The target is a phage minor head protein from Bacillus, possibly just one domain of it.

Target sequence: EVHRVQVPARMESAEKASKHANLEKVWNSTLDLKTRAGHRKLDGKTAKNGLFVSIYGGVGPAPGHMNNAKDDINCRCTISFKVNGKMPDTRRARKGGSGAGEVIPYQTYEEWYKTIENK

Starting binder: SPEEVNAILVKMIEAMIEKRLKEGGSSKAKKRLAKEIKDFLRKNFDYLSDEDFNYYQLVKLLLTQ

Co-folded model of the target and the binder:
């Protein structure tokens, strides 16, 4: 049914999965050149006691919810997850930092940025 | 609309997952479903929200544990 395939059903499925796997909430930055520097550094970090801390002074449970304008205004970062210490094998990025979307092997923002610099 | 396309894609992948889980939960069946999810995400990534894309990446990873 429609209700079971919506957000509540997903949260219940993730909760059931946590009984059998170690699940960690992870900051997932947008891989493009517009992502603010402090959030680039958060990419790939796990929440501590359910919270992220930014160099801008924000503290909160998720991107966009840092209770701090410098973090939250126009933030396009999202949540991803580690399962038993492993990230998903791929993620989305903007080709060359500003181009069309693409799917790439997982790497952090800092690792990805090195691949698109002029080197 | 982008929201309508996303909703259609979510309905499609949820129906696929439901169908496969009804067919069985063996390790081999779960690996096949994970590959189907991977292929679906690669084909449709540009039309999915970041939240939905990330969610089905999680589902895929859980199936292979």
């Amino acid at each position: 049914e429609v209700h079971r395939v919506q957000v509540p059903a997903r949260m219940e499925s993730a909760e059931k999965a946590s009984k059998h796997a170690n699940l960690e909430k992870v900051w997932n930055s947008t891989l493009d050149l517009k992502t603010r520097a402090g959030h680039r550094k958060l990419d790939g970090k796990t929440a501590k006691n359910g919270l992220f801390v930014s160099i801008y002074g924000g503290v909160g449970p998720a991107p966009g919810h840092m209770n701090n304008a410098k973090d939250d205004i126009n933030c396009r970062c999202t949540i991803s997850f580690k399962v038993n210490g492993k990230m998903p094998d791929t993620r989305r990025a903007r080709k060359g930092g500003s181009g069309a979307g693409e799917v790439i092997p997982y790497q952090t923002y800092e690792e990805w940025y090195k691949t698109i610099e002029n080197k | 609309s982008p929201e309508e396309v996303n909703a259609i894609l979510v309905k499609m992948i949820e129906a696929m997952i439901e169908k496969r889980l009804k067919e069985g939960g063996s390790s081999k069946a779960k690996k096949r479903l994970a590959k189907e999810i991977k292929d679906f995400l690669r084909k449709n990534f540009d039309y999915l929200s970041d939240e939905d894309f990330n969610y089905y990446q999680l589902v895929k990873l859980l199936l292979t544990q």

Every structure here is computed, and every effect on binding is a prediction drawn from the modelled interface, not a measurement.

## Round 1

We begin with Ser49Asp, Gln57Asn and Leu62Asp in the binder. Loop residue Ser49 grazes target Arg92. In helix 3, Gln57 hydrogen-bonds to target Thr90 and rests on Pro88, while Leu62 contacts target Ala17 and Val83.

Together, the changes appear to impair predicted binding severely, and no reliable pose emerges. Asparagine may fall short of its partner, and aspartate brings charge to a nonpolar patch.

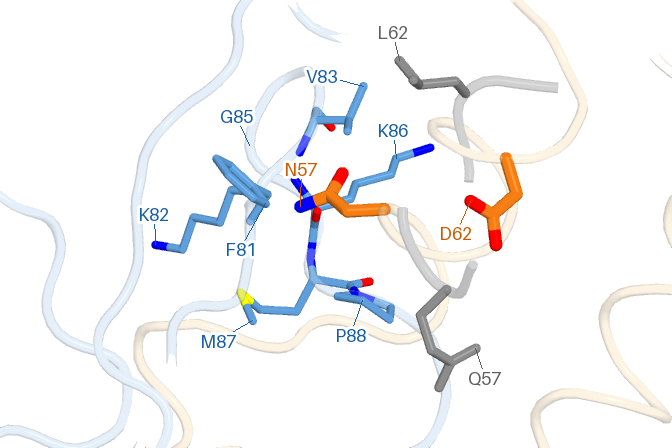
Leu62Asp and Gln57Asn overlaid on the earlier pose near target Val83 and Pro88, with old side chains gray, new ones orange and target residues blue. In every panel, a dashed line is a polar contact in that particular model; some don't hold up in repeat predictions, and the text doesn't count them.

## Round 2

Next come Ile8Thr, Tyr56Phe and Leu58Phe. Ile8, in helix 1, has no stable target contact. In helix 3, Tyr56 brushes target Arg10 and Leu58 lies against target Phe81.

Compared with the incumbent, still our starting design, predicted binding is judged worse. The placement is uncertain, but a ring at 58 may fit less well than leucine.

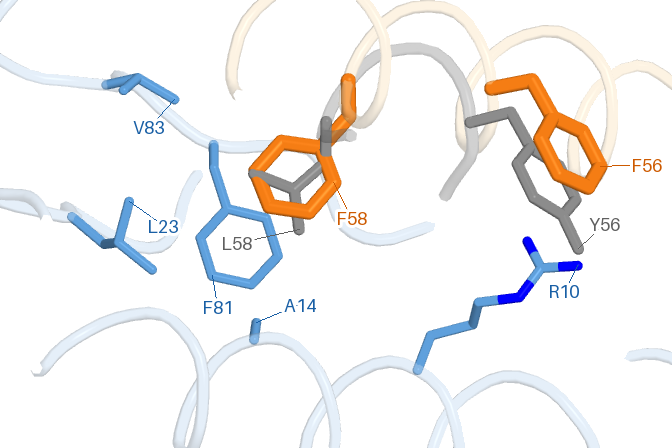
Leu58Phe and Tyr56Phe with target Arg10 and Phe81.

## Round 3

Now take Phe45Tyr, Asn54Gln and Gln57Tyr. Loop residue Phe45 covers target Arg92, Gly101, Glu102 and Val103, its backbone bonding to Arg92. Asn54, in helix 3, hydrogen-bonds to target Thr78 and the Ile79 backbone, and Gln57 to target Thr90.

This produces much looser predicted binding, without a dependable pose. All three side chains grow, possibly spoiling the hydrogen-bond geometry.

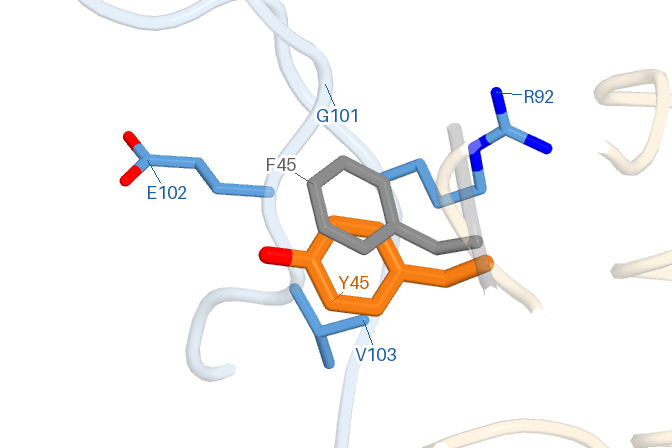
Phe45Tyr with target Arg92, Gly101, Glu102 and Val103.

## Round 4

Phe45Lys and Leu48Glu both sit in the loop before helix 3, where each original residue makes a backbone hydrogen bond to target Arg92.

Under these changes, predicted binding is essentially unaffected, and the incumbent stays. The binder shifts: Lys45 loses stable contact, while Glu48 keeps its bond. In helix 1, Asn6 now bonds to target Arg10, and Glu14 meets target Ser13 and Lys16, perhaps compensating.

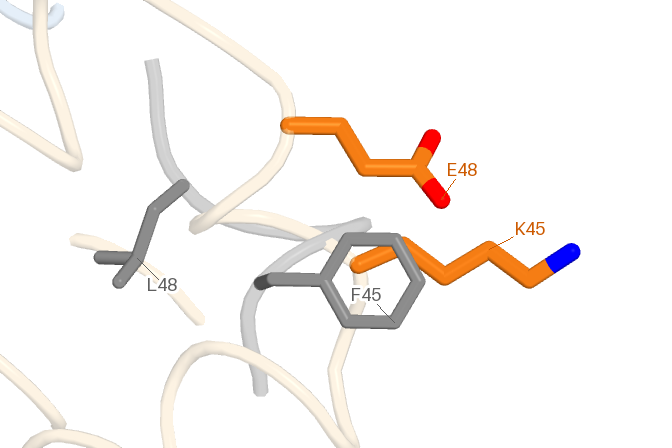
Phe45Lys and Leu48Glu, with the old binder overlaid on the new pose and no target residue near enough to draw.

## Round 5

Consider Val10Ala, Leu61Glu and Leu62Ala. Val10, in helix 1, skims target Arg10. Both helix 3 leucines contact target Val83, with Leu61 also reaching target Pro88.

The mutant should bind far less avidly than the incumbent. The model cannot place it securely, plausibly because charging one leucine and shortening the other removes hydrophobic packing.

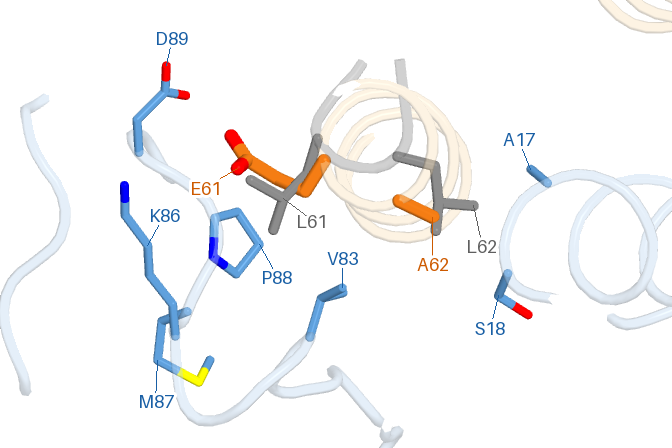
Leu61Glu and Leu62Ala with target Ala17, Val83 and Pro88.

## Round 6

Here we have Glu14Thr, Asp46Ala and Leu61Tyr. Neither Glu14 nor loop residue Asp46 holds a lasting contact, whereas Leu61 sits on target Val83 and Pro88.

The set appears to impair predicted binding and leaves the pose unresolved. Tyrosine may be too bulky there, though the other changes could contribute.

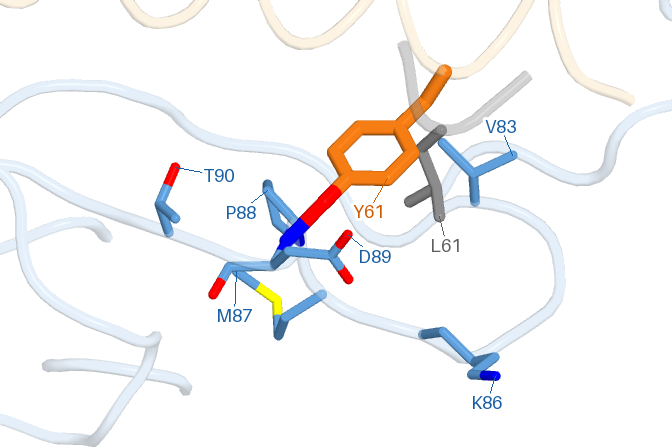
Leu61Tyr with target Val83 and Pro88.

## Round 7

We turn to Leu48Met, Asp50Tyr and Leu62Glu. Target Arg92 bonds to the Leu48 backbone and forms a salt bridge with Asp50, in helix 3. Leu62 contacts target Ala17 and Val83.

Predicted binding is judged much worse, with no trustworthy pose. Tyrosine cannot make that salt bridge, and glutamate probably suits the nonpolar patch poorly.

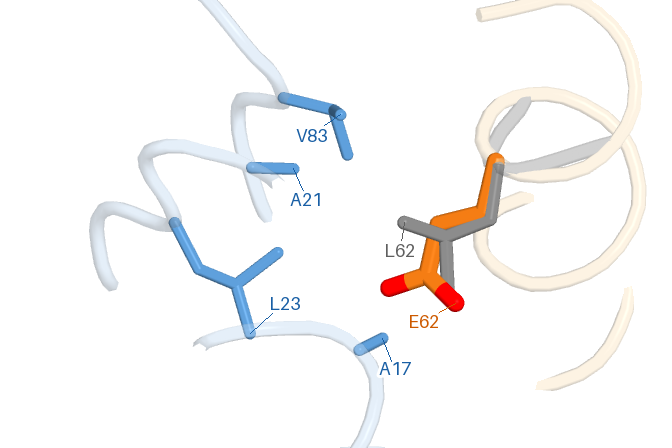
Leu62Glu overlaid on the earlier pose, near target Ala17 and Val83.

## Round 8

Val10Ala returns, with Tyr55Val. Val10 only skims target Arg10, while Tyr55, in helix 3, leans against it.

The pair produces far looser predicted binding and no settled pose. Valine probably cannot replace a broad ring against arginine, although Val10Ala is not cleared of blame.

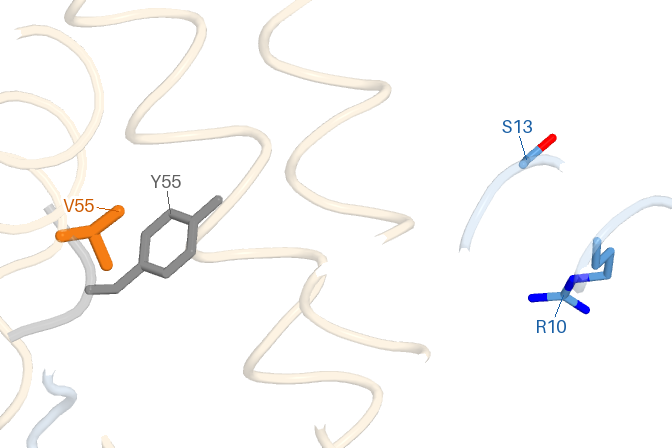
Tyr55Val with target Arg10 and Ser13.

## Round 9

Leu58Lys and Leu62Gln alter neighbouring turns of helix 3, facing target Phe81 and target Ala17 and Val83, respectively.

Under these changes, predicted binding is much worse. No convincing arrangement is found, and the likely cost is burying polar groups against a greasy surface.

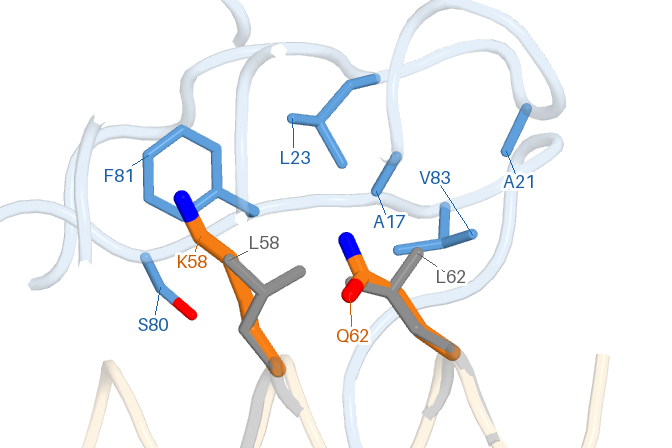
Leu62Gln and Leu58Lys overlaid on the earlier pose, near target Ala17, Phe81 and Val83.

## Round 10

Now for Lys38Ile, Leu58Tyr and Gln65Ala. Lys38, in helix 2, grazes target Asp89, and Leu58 meets target Phe81. Terminal Gln65 rests on target Val83 and hydrogen-bonds to Asn84.

This mutant should bind less avidly, and its pose is unclear. Again a ring may fit badly at 58, and alanine lacks glutamine's hydrogen-bonding amide.

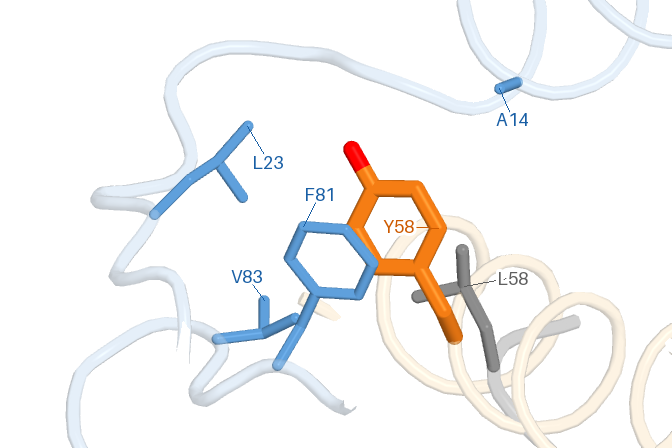
Leu58Tyr with target Leu23, Phe81 and Val83.

## Round 11

Take Arg42Thr, Phe53Glu and Gln57Ser. Arg42, in helix 2, has no regular partner. Phe53, in helix 3, lies against target Arg91 and Arg92, and Gln57 bonds to target Thr90.

The combination appears to weaken predicted binding, and no firm pose results. Glutamate might seem natural beside arginines, but the ring's packing may matter more, or serine may be too short.

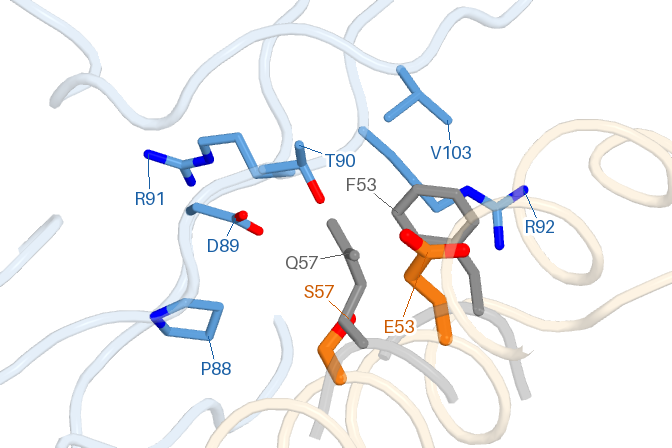
Gln57Ser and Phe53Glu with target Thr90, Arg91 and Arg92.

## Round 12

Glu3Lys and Glu14Asp both fall in helix 1, where neither glutamate consistently touches the target.

Predicted binding is judged better, and this becomes the incumbent. Lys3 makes no lasting contact, Asp14 just reaches target Arg10, and binder Tyr56 gains a hydrogen bond to that arginine. An acid nearby may help position it, but we cannot separate the two changes.

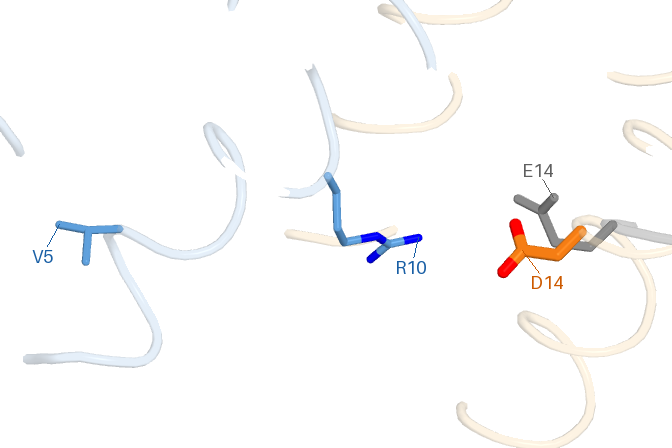
Glu14Asp with target Val5 and Arg10.

## Round 13

On that background we try Leu48Phe and Leu62Gln. Leu48 bonds through its backbone to target Arg92, and Leu62 now contacts target Ala14, Ser18 and Val83.

This produces much looser predicted binding, with no credible pose. A polar residue at 62 is again a suspect, though phenylalanine could also disturb the loop.

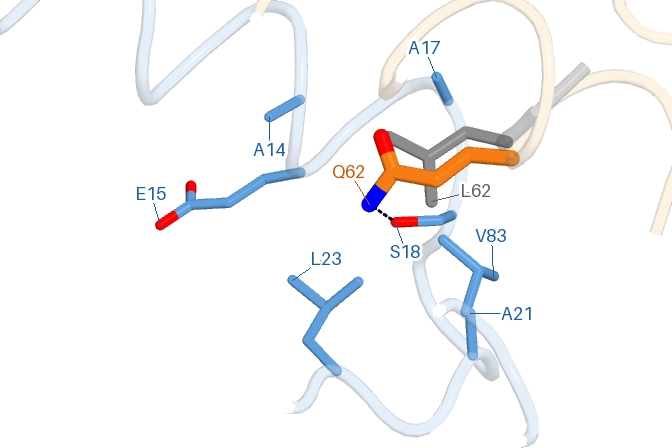
Leu62Gln with target Ala14, Ser18 and Val83.

## Round 14

Next are Phe45Val, Leu48Ile and Leu62Ile. Phe45 covers target Arg92 and Gly101 through Val103, both loop residues bond to Arg92 through their backbones, and Leu62 meets target Ala14, Ser18 and Val83.

Under these changes, predicted binding is far better, giving a new incumbent. Val45 keeps the packing but loses its backbone bond, Ile48 keeps its own, and Ile62 contacts target Ala17, Ser18 and Val83. Binder Lys38 gains a salt bridge to target Asp89, Arg42 meets target Val103, and Asp46 bonds to the backbone of target Gly101. A smaller residue at 45 may let this region approach more closely, though the credit is shared.

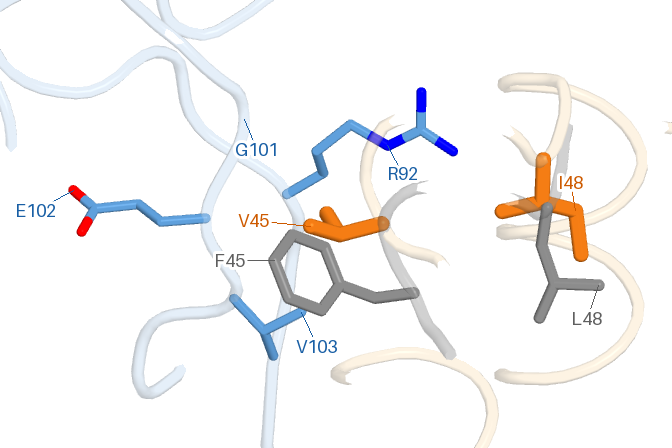
Phe45Val and Leu48Ile with target Arg92, Gly101, Glu102 and Val103.

## Round 15

We now try Val45Ile and Phe53Tyr. Val45 sits on target Arg92 and Gly101 through Val103, and Phe53 on target Arg91, Arg92 and Val103.

The mutant should bind far less avidly than the incumbent. Ile45 keeps the packing and regains the backbone bond, but Tyr53 loses Val103. Binder Lys38, Lys60 and Leu61 also release target Asp89, Thr90 and Met87, respectively. Perhaps the added bulk nudges the binder away.

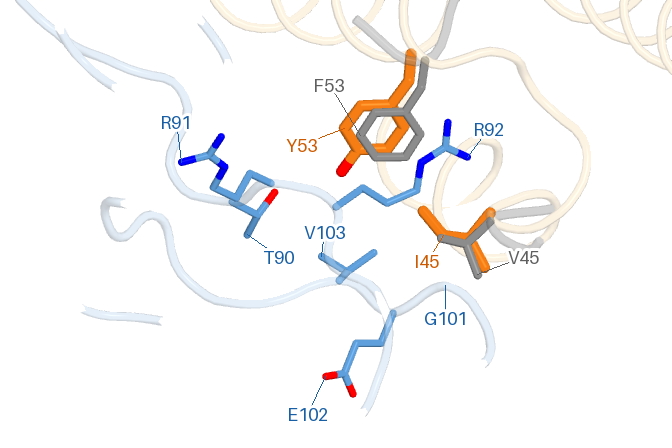
Val45Ile and Phe53Tyr with target Arg91, Arg92 and Val103.

## Round 16

Here Val45Ile joins Val10Ile and Lys38Leu. Val45 sits as before, Val10 skims target Arg10, and Lys38 pairs with target Asp89.

These appear to leave predicted binding about the same, so the incumbent stays. Ile10 loses contact, Leu38 merely brushes target Thr90 and Val103, and Ile45 trades Val103 for the backbone bond to Arg92. Binder Lys60 releases target Thr90, while Glu51 gains target Val7 and Thr78. Since Ile45 is tolerated here, Tyr53 looks the likelier problem in round 15.

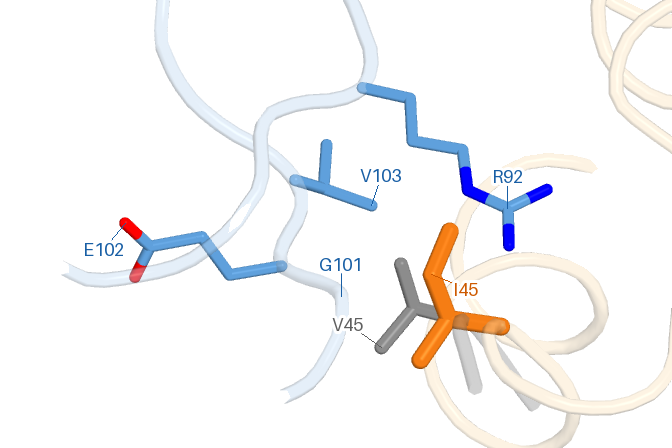
Val45Ile with target Arg92, Gly101, Glu102 and Val103.

## What the target wants

Our best design comes from round 14 and carries Glu3Lys, Glu14Asp, Phe45Val, Leu48Ile and Leu62Ile. It is predicted to bind far better than the start, with a confidently modelled interface.

Final binder: SPKEVNAILVKMIDAMIEKRLKEGGSSKAKKRLAKEIKDFLRKNVDYISDEDFNYYQLVKLILTQ

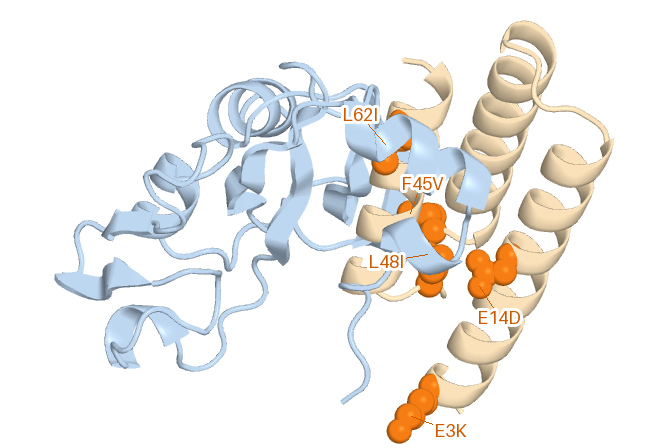
The whole final complex, target pale blue and binder pale orange, with side chains that differ from the start as orange spheres.

Because changes always came in groups, lessons about single positions remain inferences. Binder helix 3 carries most of the interface. The predictions favor leucine at 58 and 61 and isoleucine or leucine at 62, against the target's nonpolar Ala17, Phe81, Val83 and Pro88. They also favor keeping Asn54 and Gln57, whose amides reach target Thr78, Ile79 and Thr90.

Around target Arg92, they favor Phe53 and Asp50, with compact, branched residues at 45 and 48. Target Arg10 suits binder Tyr55, Tyr56 and Asp14, which forms a salt bridge in the final model. Target Asp89 pairs with binder Lys60 and the apparently replaceable Lys38.

The predictions argue against polar or very small residues at 62, charges or rings at 58 and 61, and replacing Phe53 or Gln57, even with close relatives.